The target is a DUF6511 domain-containing protein from Phyllobacteriaceae.

Target sequence: MRAAITRFNDAVCACCGRTATGFGYAPKAGQPIAWVCDDEGCLQVAKNSYALKQDEFTRCESRAAGRGGEEGGAFLDSIGETDLAKLTPDQWFEFCRRIVAGYRKGLIDELQNEAPF

Starting binder: VSEKFIKAFEEEMAKARELAKKYPAGSPKAEAVLGLGIAKALLKVKLGEKRANEQVDSKFEWIKEN

This is the structural model for those sequences.
Amino acid sequence: MRAAITRFNDAVCACCGRTATGFGYAPKAGQPIAWVCDDEGCLQVAKNSYALKQDEFTRCESRAAGRGGEEGGAFLDSIGETDLAKLTPDQWFEFCRRIVAGYRKGLIDELQNEAPF
Amino acid sequence: VSEKFIKAFEEEMAKARELAKKYPAGSPKAEAVLGLGIAKALLKVKLGEKRANEQVDSKFEWIKEN
């Protein structure tokens, strides 16, 4: 059986992939619980996230990670630096922050667009 | 989306999420650790594991210090 990047981890938001602190969501008793941030963006896509097959969710998440990488690259362009080893600690923090923000937004956008109809 | 990237992402994000538990959910440090995990997964596909490790592993220590 393949390991999944899990939506059913109580430390991970099923909608944005960040550390979750909000609600457990399951459509029926006895179904696995997807954990969701109490943020409006996450709440509005929780049902879509739950409904995806795991392979579909993994592809959405992978594309969102690519969006995060694009945001990180844009930051590097803005400071004129192409060698990651030369970044200062503050620049590394901003680089990482931009990546996770792009990933979160990208995943929420993917889940809005994967609505079944 | 390649199987190589999916594997790298699963591996690196599992490690990053475990480390992020040391920090409050949603905190700047938890966010930075997750972003670095994503960056490492992307670099492993582009540069290979050895070069990705060289670029990234010391940076996790910077996050811990703040």
């Amino acid at each position: 059986m393949r390991a999944a990047i899990t939506r059913f981890n109580d430390a991970v938001c099923a909608c944005c992939g960040r550390t979750a602190t909000g609600f457990g969501y399951a459509p029926k008793a006895g179904q696995p619980i997807a954990w969701v941030c109490d943020d409006e963006g996450c709440l509005q896509v929780a049902k879509n996230s739950y409904a995806l097959k795991q392979d579909e969710f993994t592809r959405c998440e992978s594309r969102a990670a690519g969006r995060g990488g694009e945001e990180g690259g844009a930051f590097l362009d803005s400071i004129g630096e192409t060698d990651l080893a030369k970044l200062t600690p503050d620049q590394w923090f901003e680089f990482c922050r931009r990546i996770v923000a792009g990933y979160r937004k990208g995943l929420i956008d993917e889940l809005q667009n994967e609505a079944p109809f | 989306v390649s199987e190589k990237f999916i594997k790298a992402f699963e591996e690196e994000m599992a490690k990053a999420r475990e480390l992020a538990k040391k920090y409050p959910a949603g905190s700047p440090k938890a966010e930075a650790v997750l972003g670095l995990g994503i960056a490492k997964a992307l670099l492993k596909v582009k540069l290979g594991e050895k070069r990705a490790n060289e670029q990234v592993d010391s940076k996790f220590e910077w996050i811990k210090e703040n």

All structures and changes in binding described here are predicted, not measured.

With F5I and F9L, predicted binding goes down. In the starting design, the first parent, binder Phe5 rests against target Ser62 and Ala65, and Phe9 against Glu61, Ala65 and Tyr103. The variant cannot be placed reliably on the target. Smaller aliphatic side chains may cover this surface less well than two rings, though neither replacement can be blamed alone.

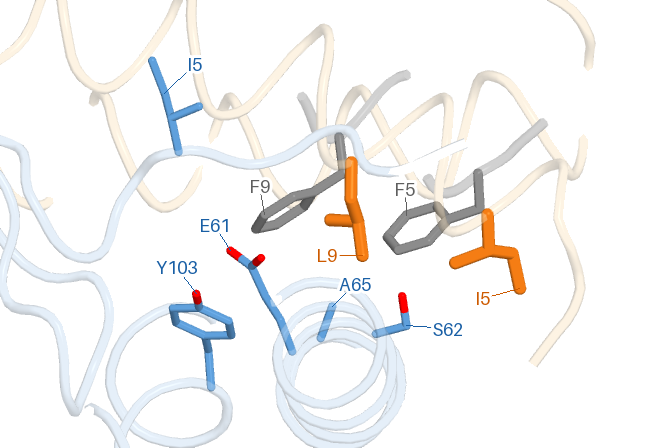
F9L and F5I near target Glu61, Ser62, Ala65 and Tyr103, with old side chains gray, new ones orange and target residues blue. In every panel, a dashed line is a polar contact in that particular model; the discussion ignores those that don't recur across predictions.

I63V in the binder leaves modelled binding about where it is. Valine keeps the contact that isoleucine makes with target Phe93, so the extra carbon appears dispensable. The parent is retained.

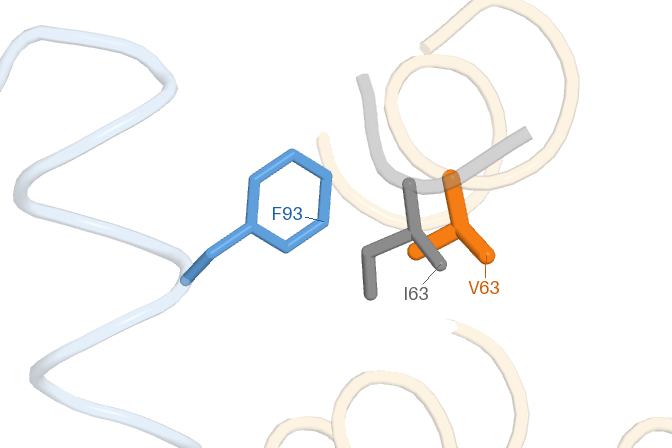
I63V beside target Phe93.

With A25I and E31A, the binder is expected to hold the target much less firmly. In the parent, Ala25 touches target Thr19, while Glu31 lies against target Val100 and forms a salt bridge with Arg18. The variant has no dependable bound structure. Alanine cannot pair with arginine, and isoleucine may also crowd the loop.

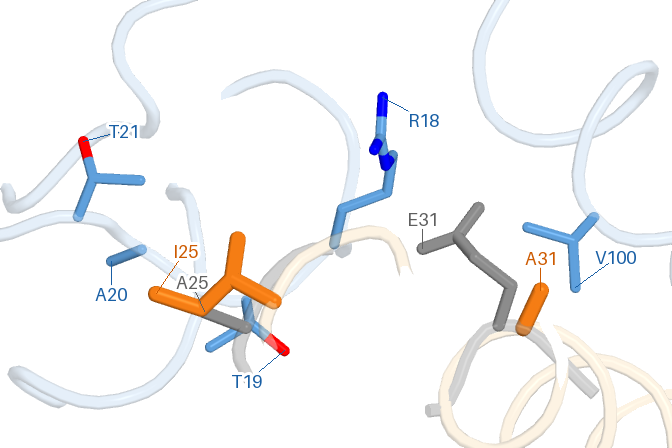
A25I and E31A near target Arg18, Thr19 and Val100.

Versus the parent, E31Q is predicted to bind worse. Glutamine has nearly the shape of glutamate but no charge; it loses the salt bridge and only grazes target Arg18, Arg97 and Val100. This single replacement suggests that the charge itself matters.

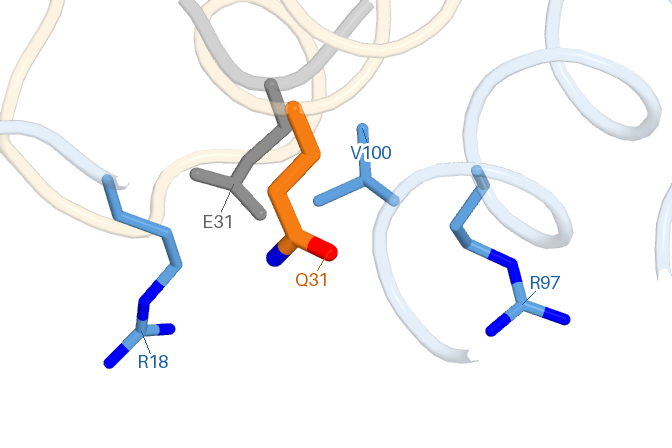
E31Q with target Arg18, Arg97 and Val100.

For F5E with K59L, computed binding stays roughly put. Glu5 gives up the ring's contacts with target Ser62 and Ala65, while Leu59 lies against target Trp92 as lysine does. Either both are tolerated or one offsets the other, and neither is kept.

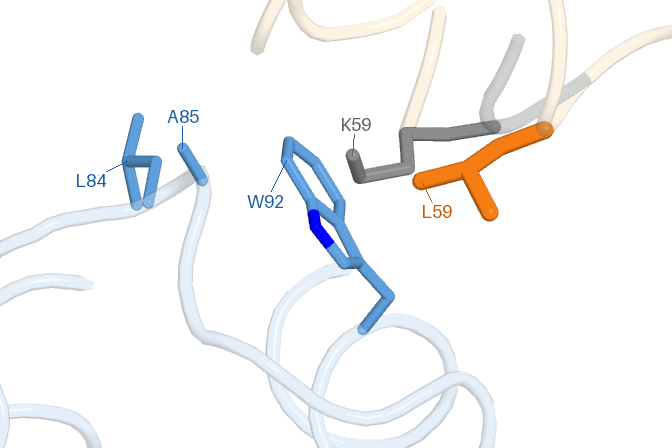
K59L near target Leu84, Ala85 and Trp92.

F5Q and G26E leave predicted binding essentially unchanged. Gln5 only brushes target Ser62, and Glu26, like the glycine it replaces, hardly reaches Arg18 and Thr19. New contacts elsewhere may compensate for the missing ring: binder Glu10 hydrogen-bonds to target Thr58, and binder Ala32 meets Cys96. The parent stands.

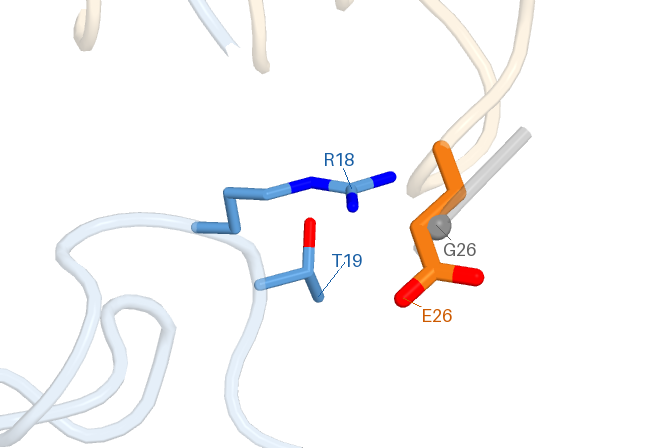
G26E beside target Arg18 and Thr19.

With R17F and G35F, the modelled hold on the target is far weaker, and no reliable complex emerges. The parent's Arg17 touches target Val12, forms a salt bridge with Glu61, and hydrogen-bonds to Tyr103 and the Gly17 backbone. Phenylalanine cannot supply those polar links. Binder Gly35 sits near target Cys96, Ile99 and Val100, where a ring may not fit.

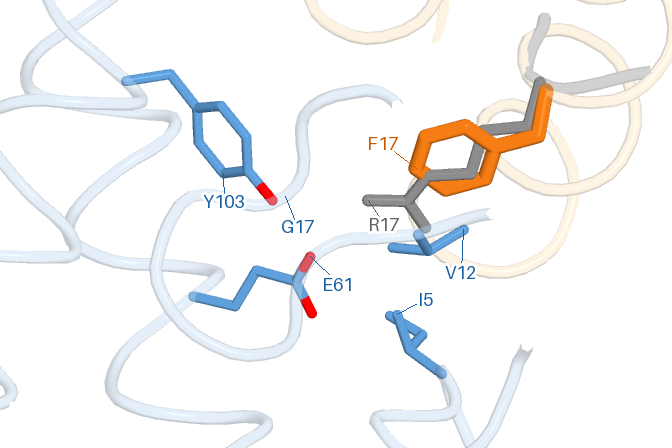
R17F, laid onto the parent's pose, with target Val12, Gly17, Glu61 and Tyr103.

Against the parent, L42I is expected to bind about equally well and is not adopted. Both isomers make only glancing contact with target Ala65 and Gly69, so moving the branch seems to change little.

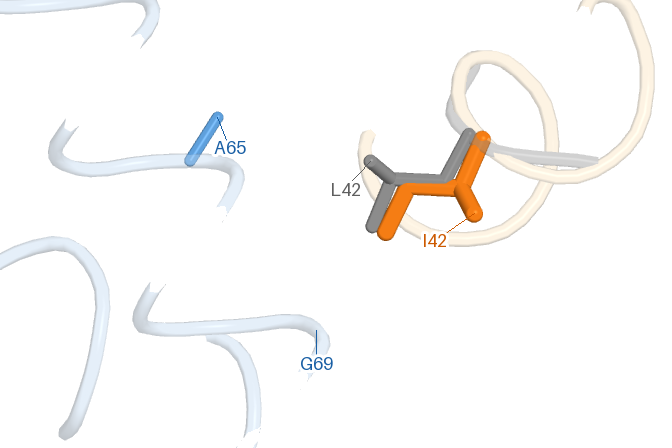
L42I near target Ala65 and Gly69.

On making L42H and K59H, predicted binding rises sharply. His42 hydrogen-bonds to the backbone of target Ala65 and settles against Gly69. His59 keeps lysine's contact with target Trp92, adds one with Ala85, and hydrogen-bonds to Trp92 and the Leu84 backbone. Elsewhere, binder Pro28 meets target Phe93, Ala39 meets Phe95, and Gln55 hydrogen-bonds to Asp83. Histidine offers a flat face and polar nitrogens together, which plausibly suits sites where exposed backbone adjoins nonpolar surface. The two replacements share the credit, and this variant becomes the parent.

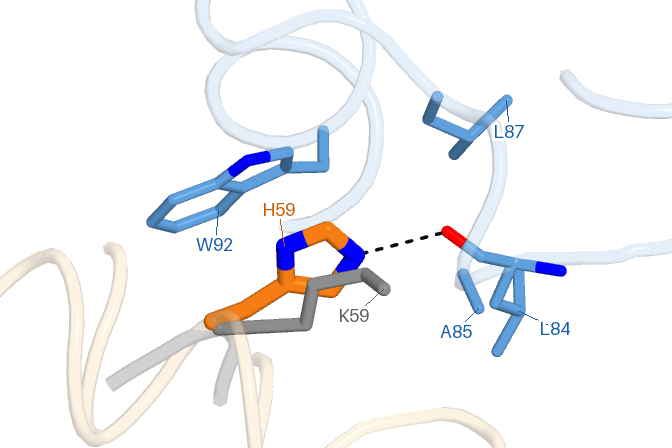
K59H among target Leu84, Ala85, Leu87 and Trp92.

V1Q in the binder strengthens computed binding. Glutamine preserves valine's contacts with target Ser62 and Arg63 and adds a hydrogen bond to the Ser62 backbone. That bond may outweigh two lost contacts, binder Lys21 with target Ala11 and His59 with Ala85. V1Q is carried forward.

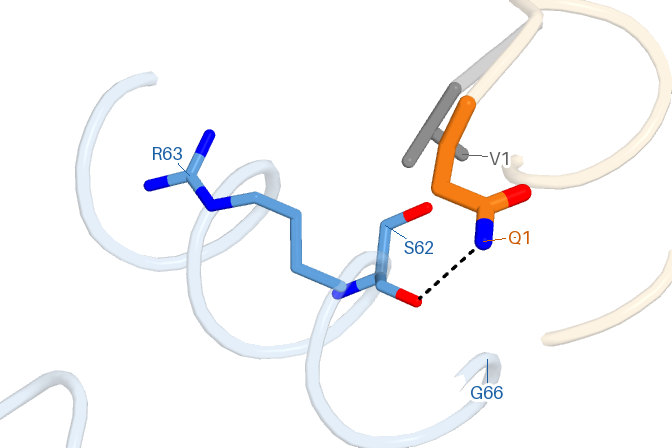
V1Q near target Ser62, Arg63 and Gly66.

With M13F and E31P, the binder is predicted to grip far less firmly. Methionine only skims target Ile5, whereas Phe13 reaches Tyr103. Pro31, however, forfeits the salt bridge to target Arg18 and scarcely meets Cys96 and Val100, and binder Arg17 loses its bond to the Gly17 backbone. Proline may also strain the second helix.

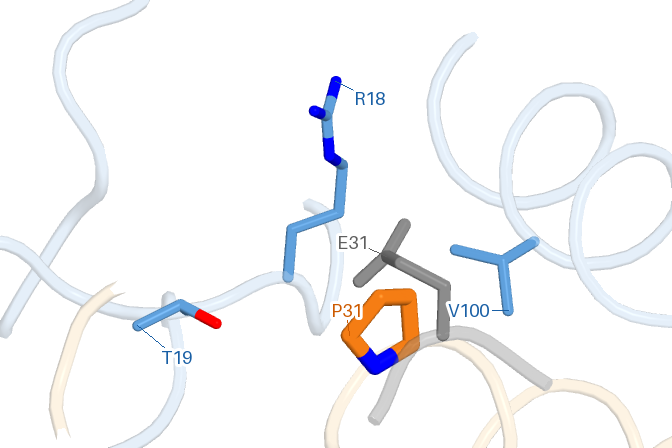
E31P near target Arg18, Thr19 and Val100.

Compared with the parent, K29E with E31P binds far worse in the model. Lys29 has only marginal contact with target Phe93, and Glu29 has no lasting contact. Pro31 rests on target Val100, but the Arg18 salt bridge is gone again, and a glutamate two positions away does not restore it.

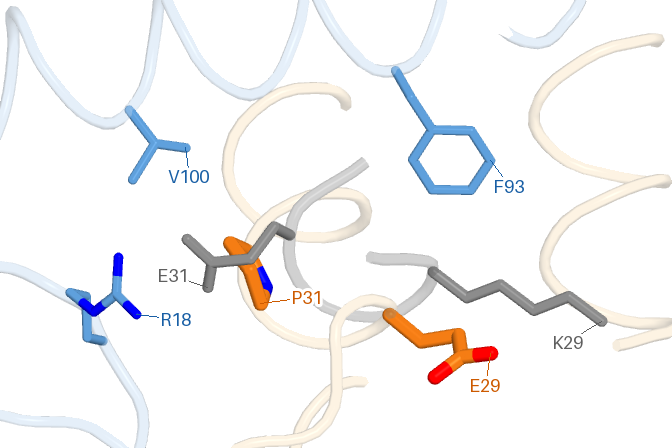
E31P and K29E with target Arg18, Phe93 and Val100.

For K64E, expected binding falls steeply. Neither lysine nor glutamate here touches the target consistently, so direct contacts do not explain the result. Elsewhere, binder Ile6 shifts from target Thr58 to Ser62, and Gln55 loses its bond to Asp83. The charge reversal may act indirectly, through electrostatics or the binder's fold.

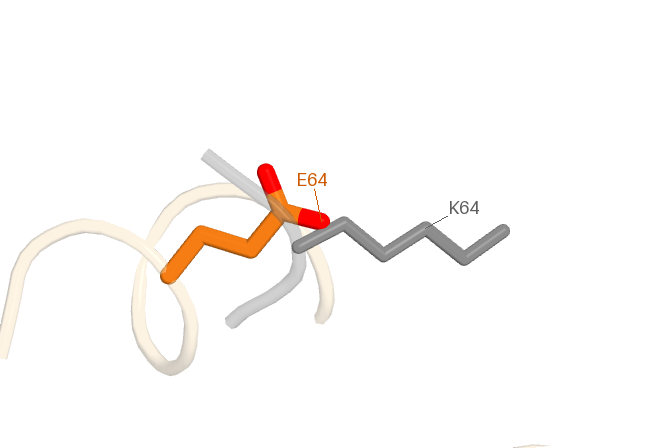
K64E, with the old binder laid onto the new pose and no target residue close enough to draw.

E3Y and L34F greatly weaken predicted binding. Glu3 is only loosely near target Arg2, but Leu34 lies against Arg18, and neither aromatic replacement keeps a stable contact. Binder Arg17 also loses its hydrogen bond to target Tyr103. Leucine may fit beside the arginine in a way a rigid ring cannot, although E3Y could contribute.

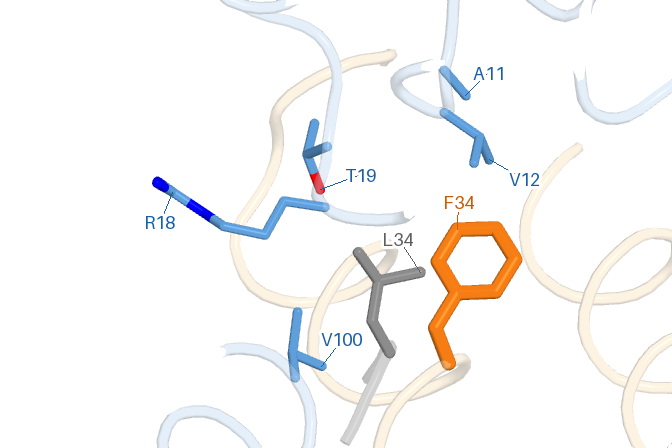
L34F near target Val12, Arg18, Thr19 and Val100.

With A32F and Q55V, the modelled hold is about as firm as before. Phe32 adds target Trp92 to alanine's contacts with Phe93 and Cys96. Val55 touches target Leu84 and Trp92 but surrenders the hydrogen bonds that Gln55 makes with Asp83 and the backbone of Leu84 and Ala85. Added nonpolar contact may balance the lost polar links, and the parent stays.

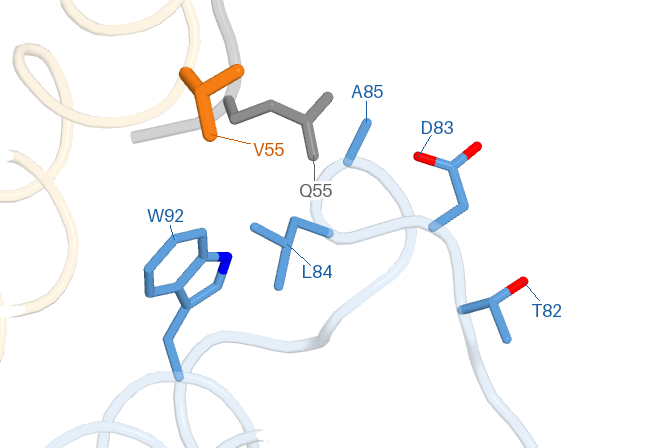
Q55V near target Asp83, Leu84, Ala85 and Trp92.

Versus the parent, F5M is predicted to bind far worse. Methionine makes only faint contact with target Ser62 and Ala65, and binder Gln55 loses its bonds to Asp83 and the Leu84 backbone. Earlier variants shed the ring at little net cost, but with second replacements and in another parent, so its value may depend on context.

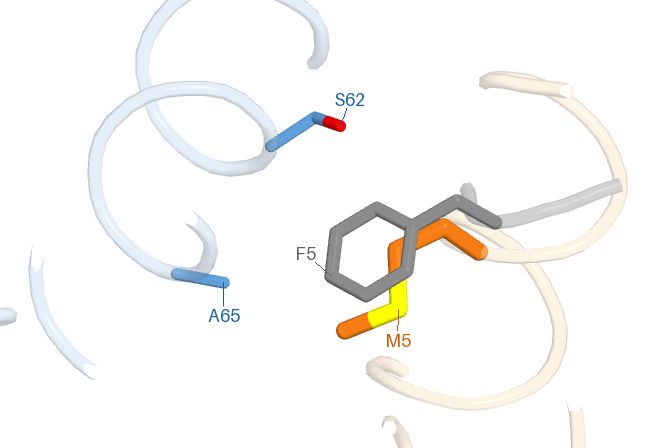
F5M beside target Ser62 and Ala65.

For I6V with V33A, computed binding goes up. Val6 keeps isoleucine's contact with target Thr58, and position 33 stays clear of the target in both forms. Binder Lys21 regains target Ala11 and His59 regains Ala85, while Ala32 loses Cys96. The smaller side chains may let the binder seat differently, but the contacts give no clear cause. Both pass into the new parent.

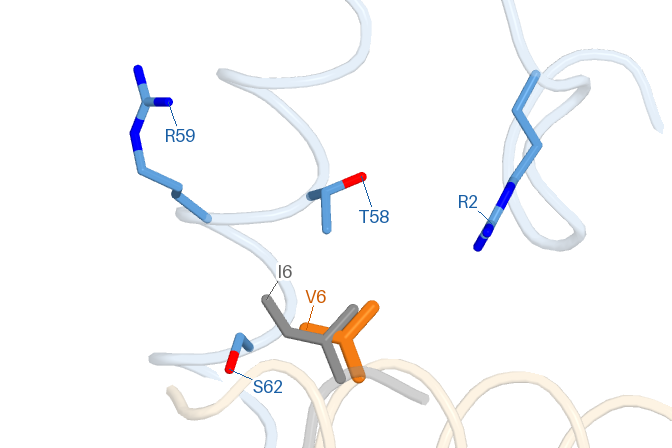
I6V near target Arg2, Thr58, Arg59 and Ser62.

R17V and A32E in the binder markedly weaken expected binding. Val17 still touches target Val12 but loses arginine's hydrogen bonds to Thr6, Tyr103 and the Gly17 backbone. Glu32 remains against target Phe93, bringing a charge to a nonpolar surface. Binder Glu10 also loses its salt bridge with target Arg2, and Leu36 its contact with Cys96. Either replacement could be responsible, and neither is kept.

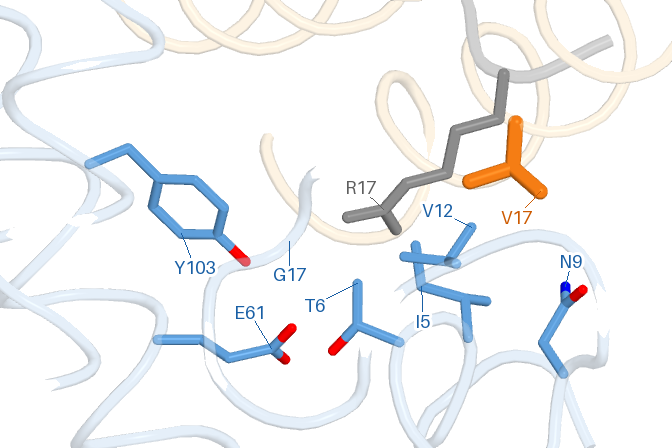
R17V with target Thr6, Val12, Gly17 and Tyr103.

The best design overall carries V1Q, I6V, V33A, L42H and K59H. It is predicted to bind far better than the starting binder, with a confidently modelled interface.

Final binder: QSEKFVKAFEEEMAKARELAKKYPAGSPKAEAALGLGIAKAHLKVKLGEKRANEQVDSHFEWIKEN

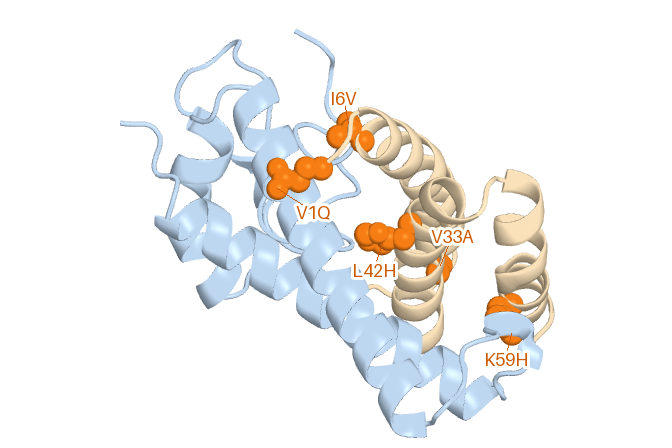
The final complex, with the target pale blue, the binder pale orange and side chains that differ from the start as orange spheres.

The predictions favor a binder that combines nonpolar coverage with well-placed polar groups. Binder Phe9 and Ile38 cover target Tyr103 and its surroundings, while Pro28, Ala32, Leu36, Ala39, Trp62 and Ile63 meet the patch formed by target Trp92, Phe93, Phe95 and Cys96. Phe5 is best retained against target Ala65, and valine suffices at position 6 against Thr58.

Among the polar positions, the clearest preference is for a negative charge at binder position 31, opposite target Arg18, which Leu34 also touches. Position 17 appears to need arginine's long reach and hydrogen-bond donors. Histidines at 42 and 59, favored as a pair, bond to the target backbone at Ala65 and Leu84, and Gln55 adds links around Asp83. Glutamine is preferred to valine at position 1, although only its contact with target Arg63 persists in the final model.

The predictions argue against removing the charge at binder position 31, methionine at 5 and glutamate at 64, even though that last position makes no direct contact. On weaker evidence from paired replacements, they also disfavor a nonpolar residue at 17, leucine at 9, and aromatic rings at 34 or 35.